A phenylalanine on one helix of the target, a YsxB-like protein, marks the site considered here, a mostly helical surface bordered by loops. The binder is an 86-residue minibinder. Every structure and every change in binding comes from computation, not experiment.

Target: MIEATLTENTLDVKGHAGYDKPGKDIVCAAVSILIFTFCEVNKDRLEIETYNADEIAVRFEETVDTSYIKTGFSFMINEYPNNVKFSMSTE

Starting binder: GISEEELRGLSPEELVEKGMETEDDMELVVLAAMLVARYLKKNEDDREKQKEMIKYVLKKIVELKDKGVAEVMRMILEDVLEKLNQ

Predicted starting complex, target first:
């Protein structure tokens, strides 16, 4: 299960989709596209706080546009409700 | 930005057409992720079709204005393609 949590200034993504074998997991691939492009596009206003095999957590300025992350993860939970969870907080 | 509701109703072919019309890099990124997630699932029993989709997305990301974003996507998608070839 991938568990993604978005706030005004943080994105925390934990776990693994478990859809297919490691390296062939299309759900993990799609989530990786969303996360790492978000990080690259916003790199001047974003810091990676945690990055390991099981988690990526980033902190960013409130001016960073998160609309595409919301749209992307909302799509993922509709397509893979058993493999991806997404929650938003006003923290 | 692209609404979740609008995207949910599109076929893979319509997602491709939408991606060809957009000038916004992040819209193209989201559409690419959706094409990967949905179209590979639709063709999970046909590795050659899955490879064709990845190659198609690789061609489309050349159109991204942000070359750093394009490089990140290329690295991810080429890894997927390599694994499909195993």
């Amino acid at each position: 299960m991938i568990e993604a949590t978005l706030t005004e200034n943080t994105l925390d993504v934990k776990g693994h989709a478990g859809y297919d074998k490691p390296g062939k997991d299309i759900v993990c691939a799609a989530v990786s596209i969303l996360i790492f492009t978000f990080c690259e596009v916003n790199k001047d206003r974003l810091e990676i706080e945690t990055y390991n095999a099981d988690e990526i957590a980033v902190r960013f300025e409130e001016t960073v546009d998160t609309s595409y992350i919301k749209t992307g993860f909302s799509f993922m939970i509709n397509e893979y409700p058993n493999n991806v969870k997404f929650s938003m907080s006003t923290e | 930005g692209i609404s979740e509701e609008e995207l949910r109703g599109l076929s893979p072919e319509e997602l491709v057409e939408k991606g060809m019309e957009t000038e916004d890099d992040m819209e193209l990124v989201v559409l690419a992720a959706m094409l990967v997630a949905r179209y590979l699932k639709k063709n999970e029993d046909d590795r050659e079709k899955q490879k064709e989709m990845i190659k198609y997305v690789l061609k489309k990301i050349v159109e991204l204005k942000d070359k750093g974003v394009a490089e990140v996507m290329r690295m991810i998608l080429e890894d997927v393609l390599e694994k499909l070839n195993q």

Each mutant is made from and compared with the current lead, initially the starting binder, which has no reliably modelled pose.

## Positions 36 and 40

Q: What do V36->Y and L40->I do in the binder's helix 3?

A: The mutant ranks worse and is dropped. Neither version docks convincingly, so contacts offer no explanation.

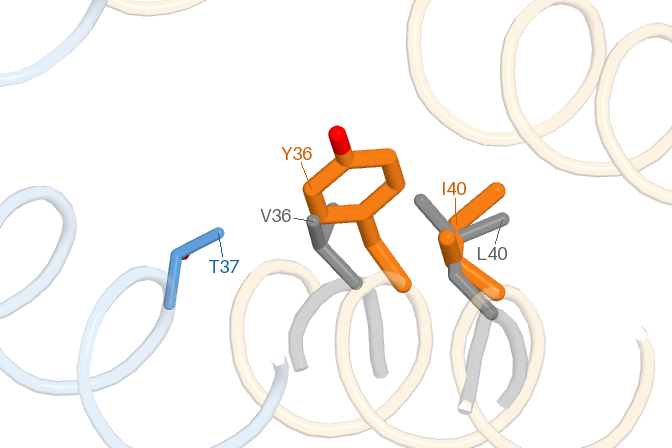
V36->Y and L40->I near target T37, with the old binder laid onto the new pose, old side chains gray, new ones orange and target residues blue. These views use one predicted model apiece and draw its polar contacts as dashes; the text goes by what most predictions agree on, which may be fewer bonds.

## Position 34

Q: How does M34->V, also in helix 3, fare?

A: It comes out ahead in the prediction and becomes the current lead. A credible pose appears, with V34 against target F75. A compact, branched side chain probably fits beside that ring better than long, flexible methionine.

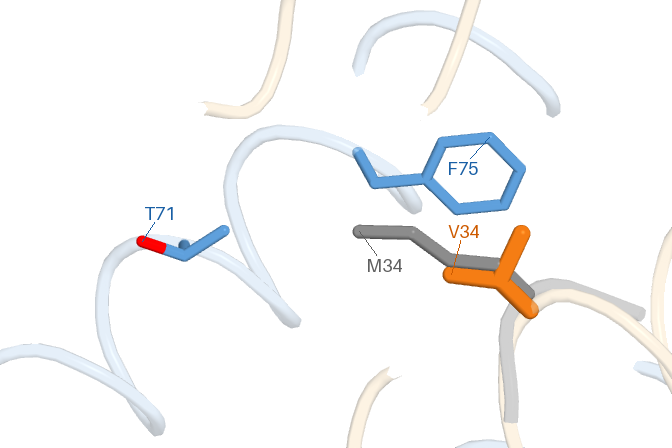
M34->V with target T71 and F75.

## Positions 27 and 29

Q: What follows from E27->K and V29->L in helix 3?

A: The mutant ranks far worse, and its pose becomes uncertain. Binder V29 rests on target T37 in the lead, while E27 has no steady partner. Crowding by leucine or the charge reversal could be responsible.

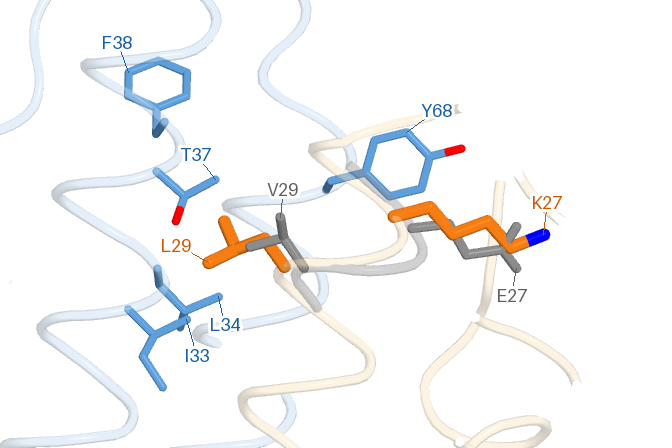
V29->L and E27->K with target I33, L34, T37, F38 and Y68.

## Positions 7 and 69

Q: What about L7->A in helix 1 with V69->G in helix 5?

A: The pair is predicted to destabilize the complex greatly. Binder L7 covers target F75, and V69 meets target T37, E40 and V41. Both substitutions remove nonpolar surface, which may be why no dependable pose remains.

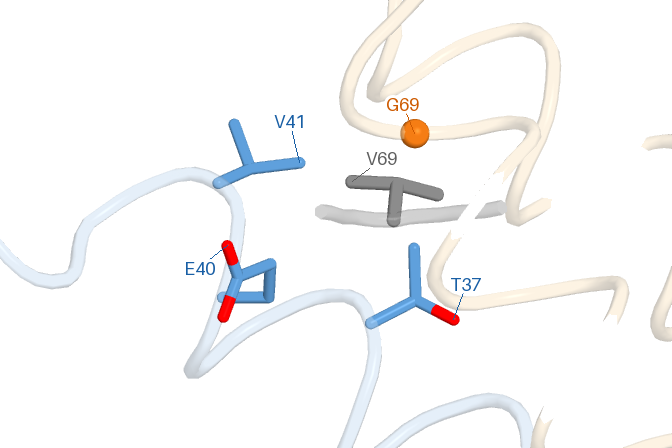
V69->G with target T37, E40 and V41.

## Positions 34 and 61

Q: How do V34->L and, in helix 4, I61->V compare?

A: They come out far behind in the prediction, with no trustworthy pose. Binder V34 touches target F75, whereas I61 has no lasting target contact. Leucine, like methionine, may reach too far at 34, though I61->V could contribute.

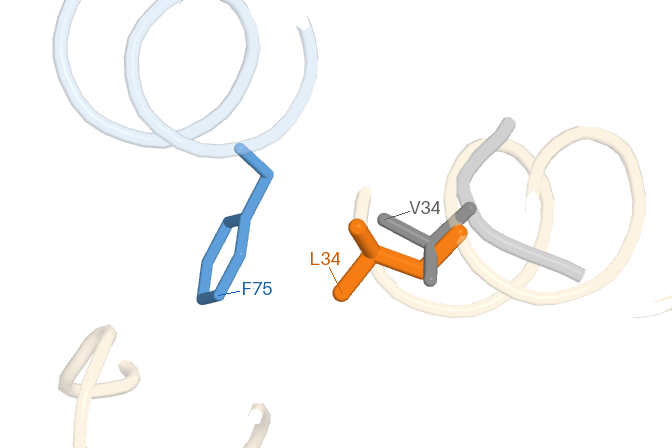
V34->L with target F75.

## Positions 29 and 47

Q: What is the effect of V29->I with R47->K in helix 4?

A: The predicted effect is negative, and the docking turns unreliable. Lysine keeps the positive charge that binder R47 holds near target K24. Both mutants that enlarge V29 fall behind, suggesting limited room at target T37, but neither isolates it.

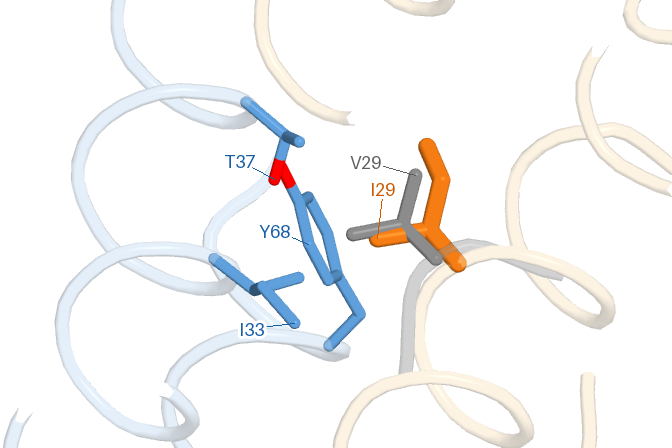
V29->I with target I33, T37 and Y68.

## Positions 41 and 72

Q: What happens with K41->I in helix 3 and V72->K in helix 5?

A: The mutant ranks far worse and has no settled pose. Binder K41 lies against target Y80, and V72 against target F36, T37 and E40. Burying a charge at 72 may be costly even beside glutamate, though losing K41 may also matter.

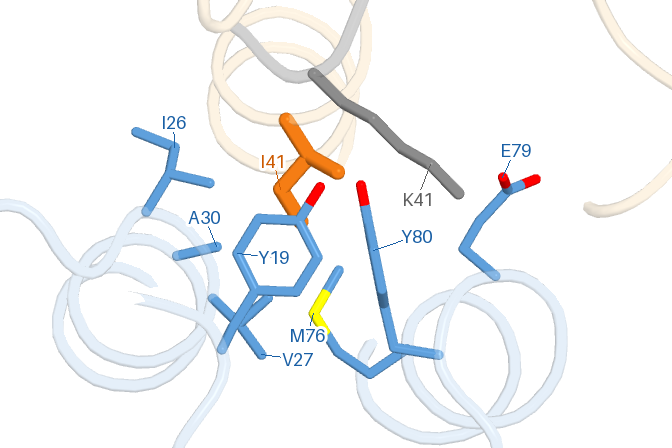
K41->I with target Y19, I26, V27, A30, M76, E79 and Y80.

## Positions 56 and 83

Q: Where do Y56->M in helix 4 and K83->M in helix 5 leave the binder?

A: It is predicted to bind much more tightly and becomes the current lead. Position 83 shifts from target G23 to K24, while 56 has no steady contact either way. Binder V36 gains target I26 and A30, and R8 loses its packing on target N78. Removing a positive charge near K24 plausibly helps, but the credit belongs to the pair.

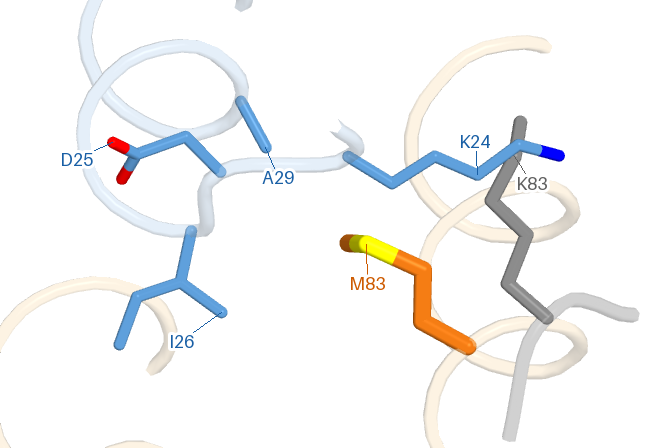
K83->M with target K24, D25, I26 and A29, the old binder laid onto the new pose.

## Positions 35 and 76

Q: What comes of L35->I in helix 3 and I76->L in helix 5?

A: The mutant ranks better, and both substitutions are kept. Binder L76 retains target S32 and I33 and adds F36, while 35 still lacks a stable partner. Binder M83 gains target I26, and R8 leaves target F75. Leucine's shape may suit this patch, though it is not tested alone.

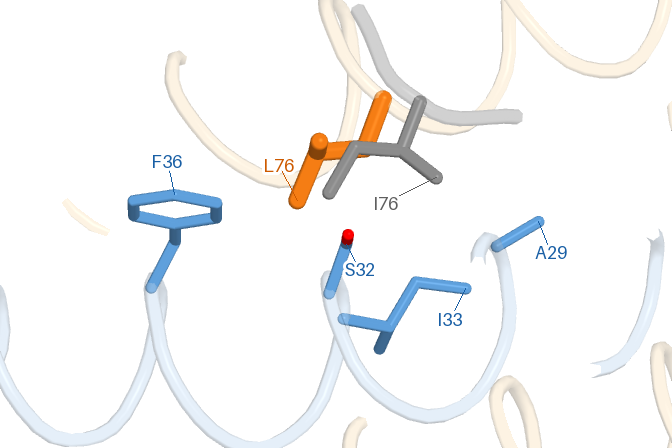
I76->L with target A29, S32, I33 and F36.

## Position 26

Q: What does M26->F do in helix 3?

A: The binder is predicted to bind more weakly. Both side chains meet target V41 and Y68, so the contacts leave this unexplained. A rigid ring may adapt less well than a flexible chain.

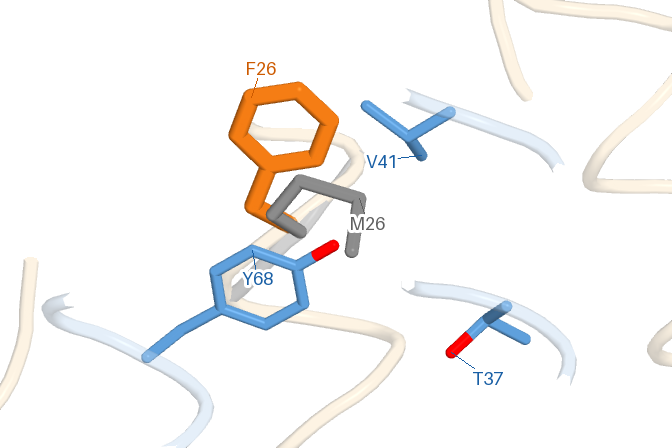
M26->F with target T37, V41 and Y68.

## Positions 4 and 51

Q: How do E4->F in helix 1 and K51->I in helix 4 fare?

A: They rank about level, so the current lead stays. Binder position 4 keeps target S74 and F75 and trades a hydrogen bond to N78 for packing, perhaps an even exchange. Neither residue at 51 engages the target steadily.

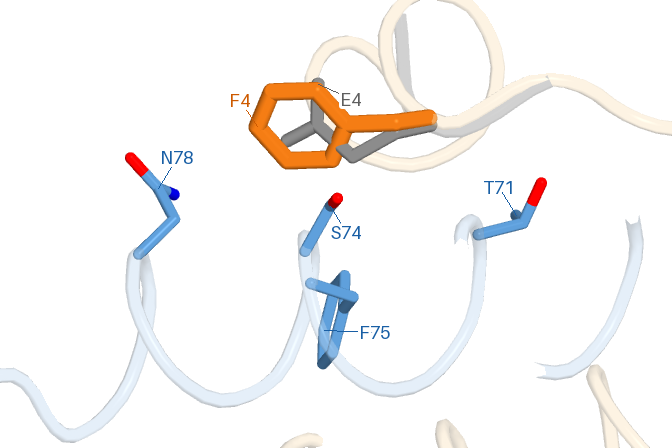
E4->F with target T71, S74, F75 and N78.

## Position 8

Q: What follows from R8->S in helix 1?

A: The prediction hardly moves, and the lead is unchanged. Binder R8 by now leans on target N78 again, and serine gives that up, suggesting the contact contributes little.

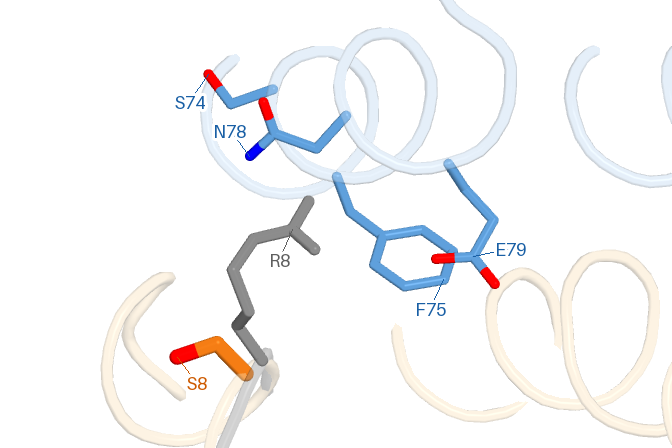
R8->S with target S74, F75, N78 and E79.

## Positions 37 and 68

Q: What about A37->L in helix 3 with G68->S in helix 5?

A: The mutant comes out far behind in the prediction, without a convincing pose. Binder A37 touches target M76 and forms a backbone hydrogen bond to Y80, while G68 grazes target E40. Either enlargement could push the surfaces apart.

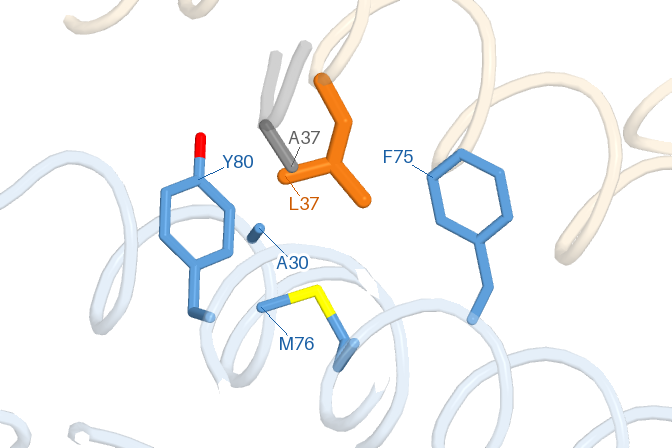
A37->L with target A30, F75, M76 and Y80.

## Positions 32 and 33

Q: What do A32->P and A33->S do in helix 3?

A: They are predicted to destabilize the complex. Binder position 32 loses its light touch on target I33, and S33 keeps target I33 and L34 but loses A30. Binder M26 parts from target V41, and V36 from target I26. Binder K41 gains a hydrogen bond to target E79's backbone and D66 escapes the like charge of target E40, evidently without compensating. Proline may distort the helix, and serine brings a hydroxyl into nonpolar surroundings.

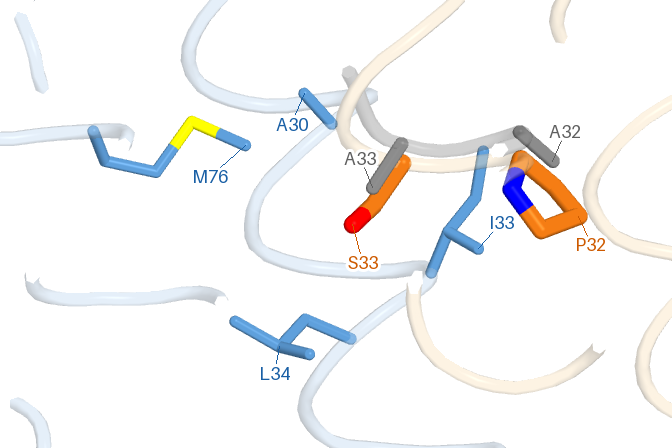
A33->S and A32->P with target A30, I33, L34 and M76.

## Position 33

Q: How does A33->L fare alone?

A: It ranks far worse. Leucine keeps target A30 but swaps I33 and L34 for G72, F75 and M76, while binder V36 loses target I26. The larger side chain probably keeps the helix from seating closely.

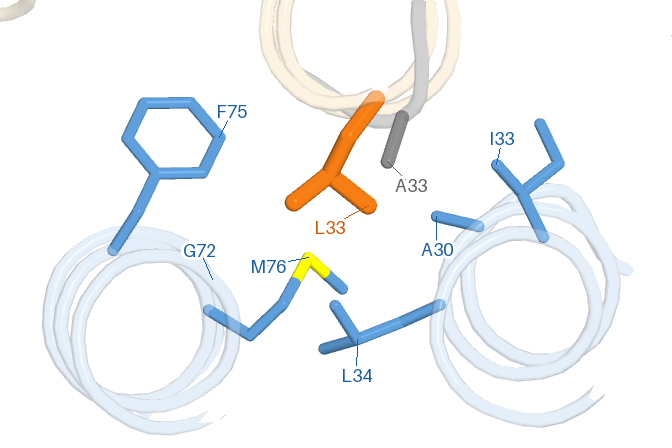
A33->L with target A30, I33, L34, G72, F75 and M76.

## Position 8 again

Q: What is the effect of R8->K?

A: The predicted effect is neutral, and the lead stands. Lysine only brushes target N78, where arginine rests more fully. As with serine, this suggests a tolerant position.

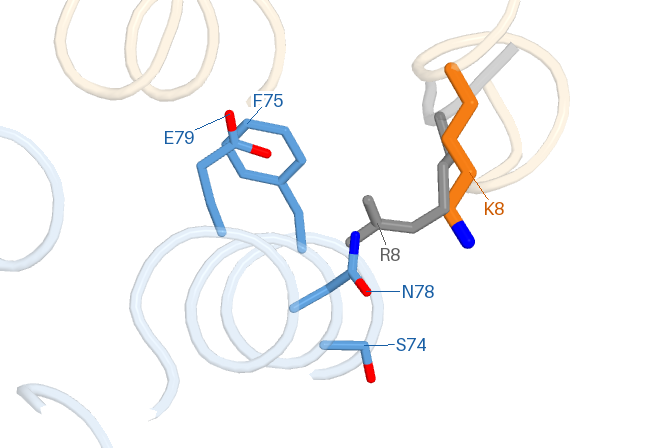
R8->K with target S74, F75, N78 and E79.

## Positions 37 and 38

Q: What happens with A37->G and R38->M in helix 3?

A: The mutant is predicted to bind more weakly. Binder G37 keeps the backbone hydrogen bond to target Y80 but loses M76. Binder M38 stays on target F75 but forfeits arginine's packing and salt bridge with E79. Binder A33 also loses target A30, and V36 loses target I26. Either substitution could account for the decline.

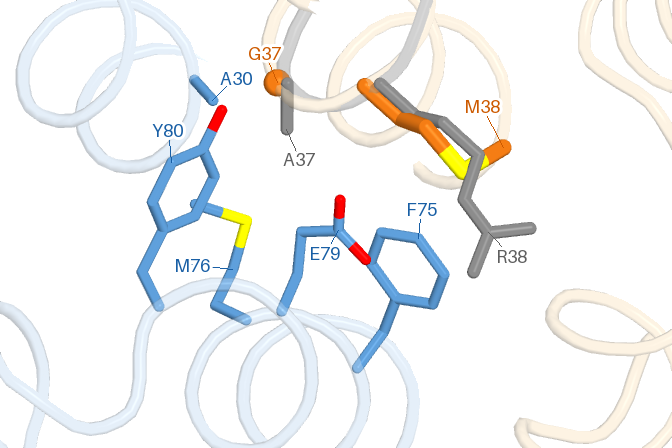
A37->G and R38->M with target A30, F75, M76, E79 and Y80.

## Positions 10 and 53

Q: What comes of L10->M in a loop and M53->A in helix 4?

A: The pair comes out ahead in the prediction and is carried forward. Neither position holds a target contact before or after, so the interface does not explain the gain.

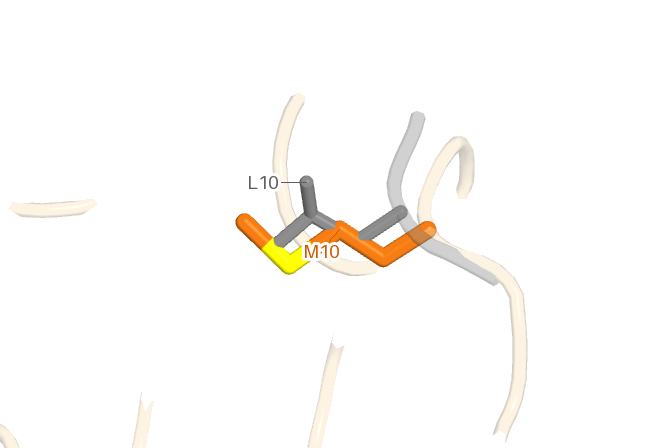
L10->M, with no target residue near enough to draw.

## Position 26 again

Q: How does M26->K compare?

A: It ranks about the same and is not adopted. Binder K26 keeps target Y68 and exchanges V41 for a salt bridge with D65, while binder M73 loses target T37. The gain and losses may cancel.

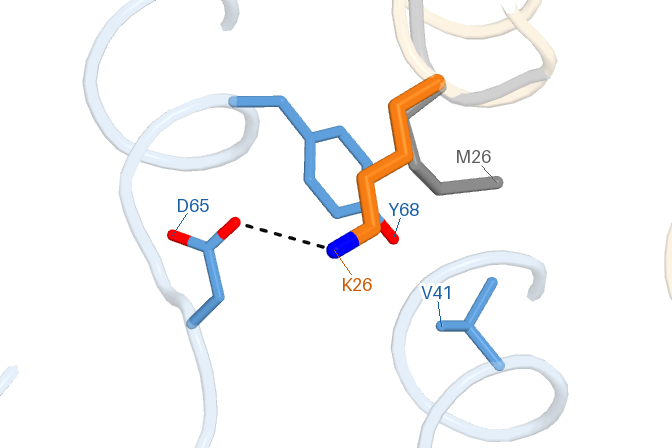
M26->K with target V41, D65 and Y68.

## What the target wants

The best design overall carries L10->M, M34->V, L35->I, M53->A, Y56->M, I76->L and K83->M. It ranks far better than the start and has a confidently predicted interface.

Final binder: GISEEELRGMSPEELVEKGMETEDDMELVVLAAVIVARYLKKNEDDREKQKEAIKMVLKKIVELKDKGVAEVMRMLLEDVLEMLNQ

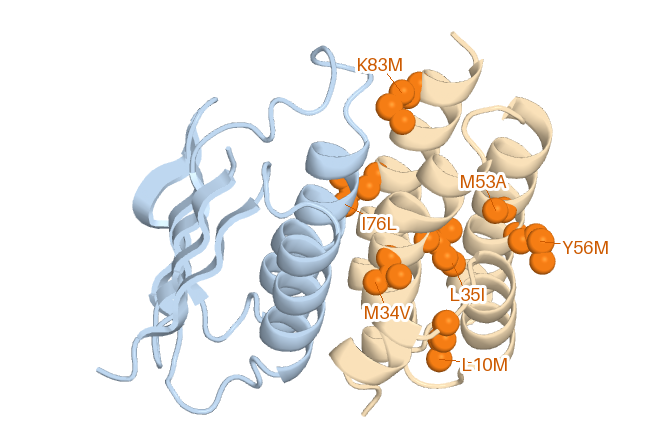
The final complex, with the target pale blue, the binder pale orange and side chains that differ from the start as orange spheres.

The predictions favor compact side chains along the binder's helix 3. The clearest cases, each tested alone, are valine at 34 against target F75 and alanine at 33 against target A30, I33 and L34. Paired substitutions suggest keeping V29 on target T37, A37 on target M76 and Y80, and R38 beside target E79.

Elsewhere they favor nonpolar cover: binder L7 on target F75, V69 and V72 around target T37, L76 on target I33 and F36, and M83 by target K24 and I26. Binder position 8 tolerates shorter polar residues, and 26 accepts methionine or lysine.

They disfavor bulk at binder 33 and a ring at 26. With less certainty, they also argue against longer side chains at 29, 34 and 37, proline at 32, glycine at 37 or 69, and charge at 72.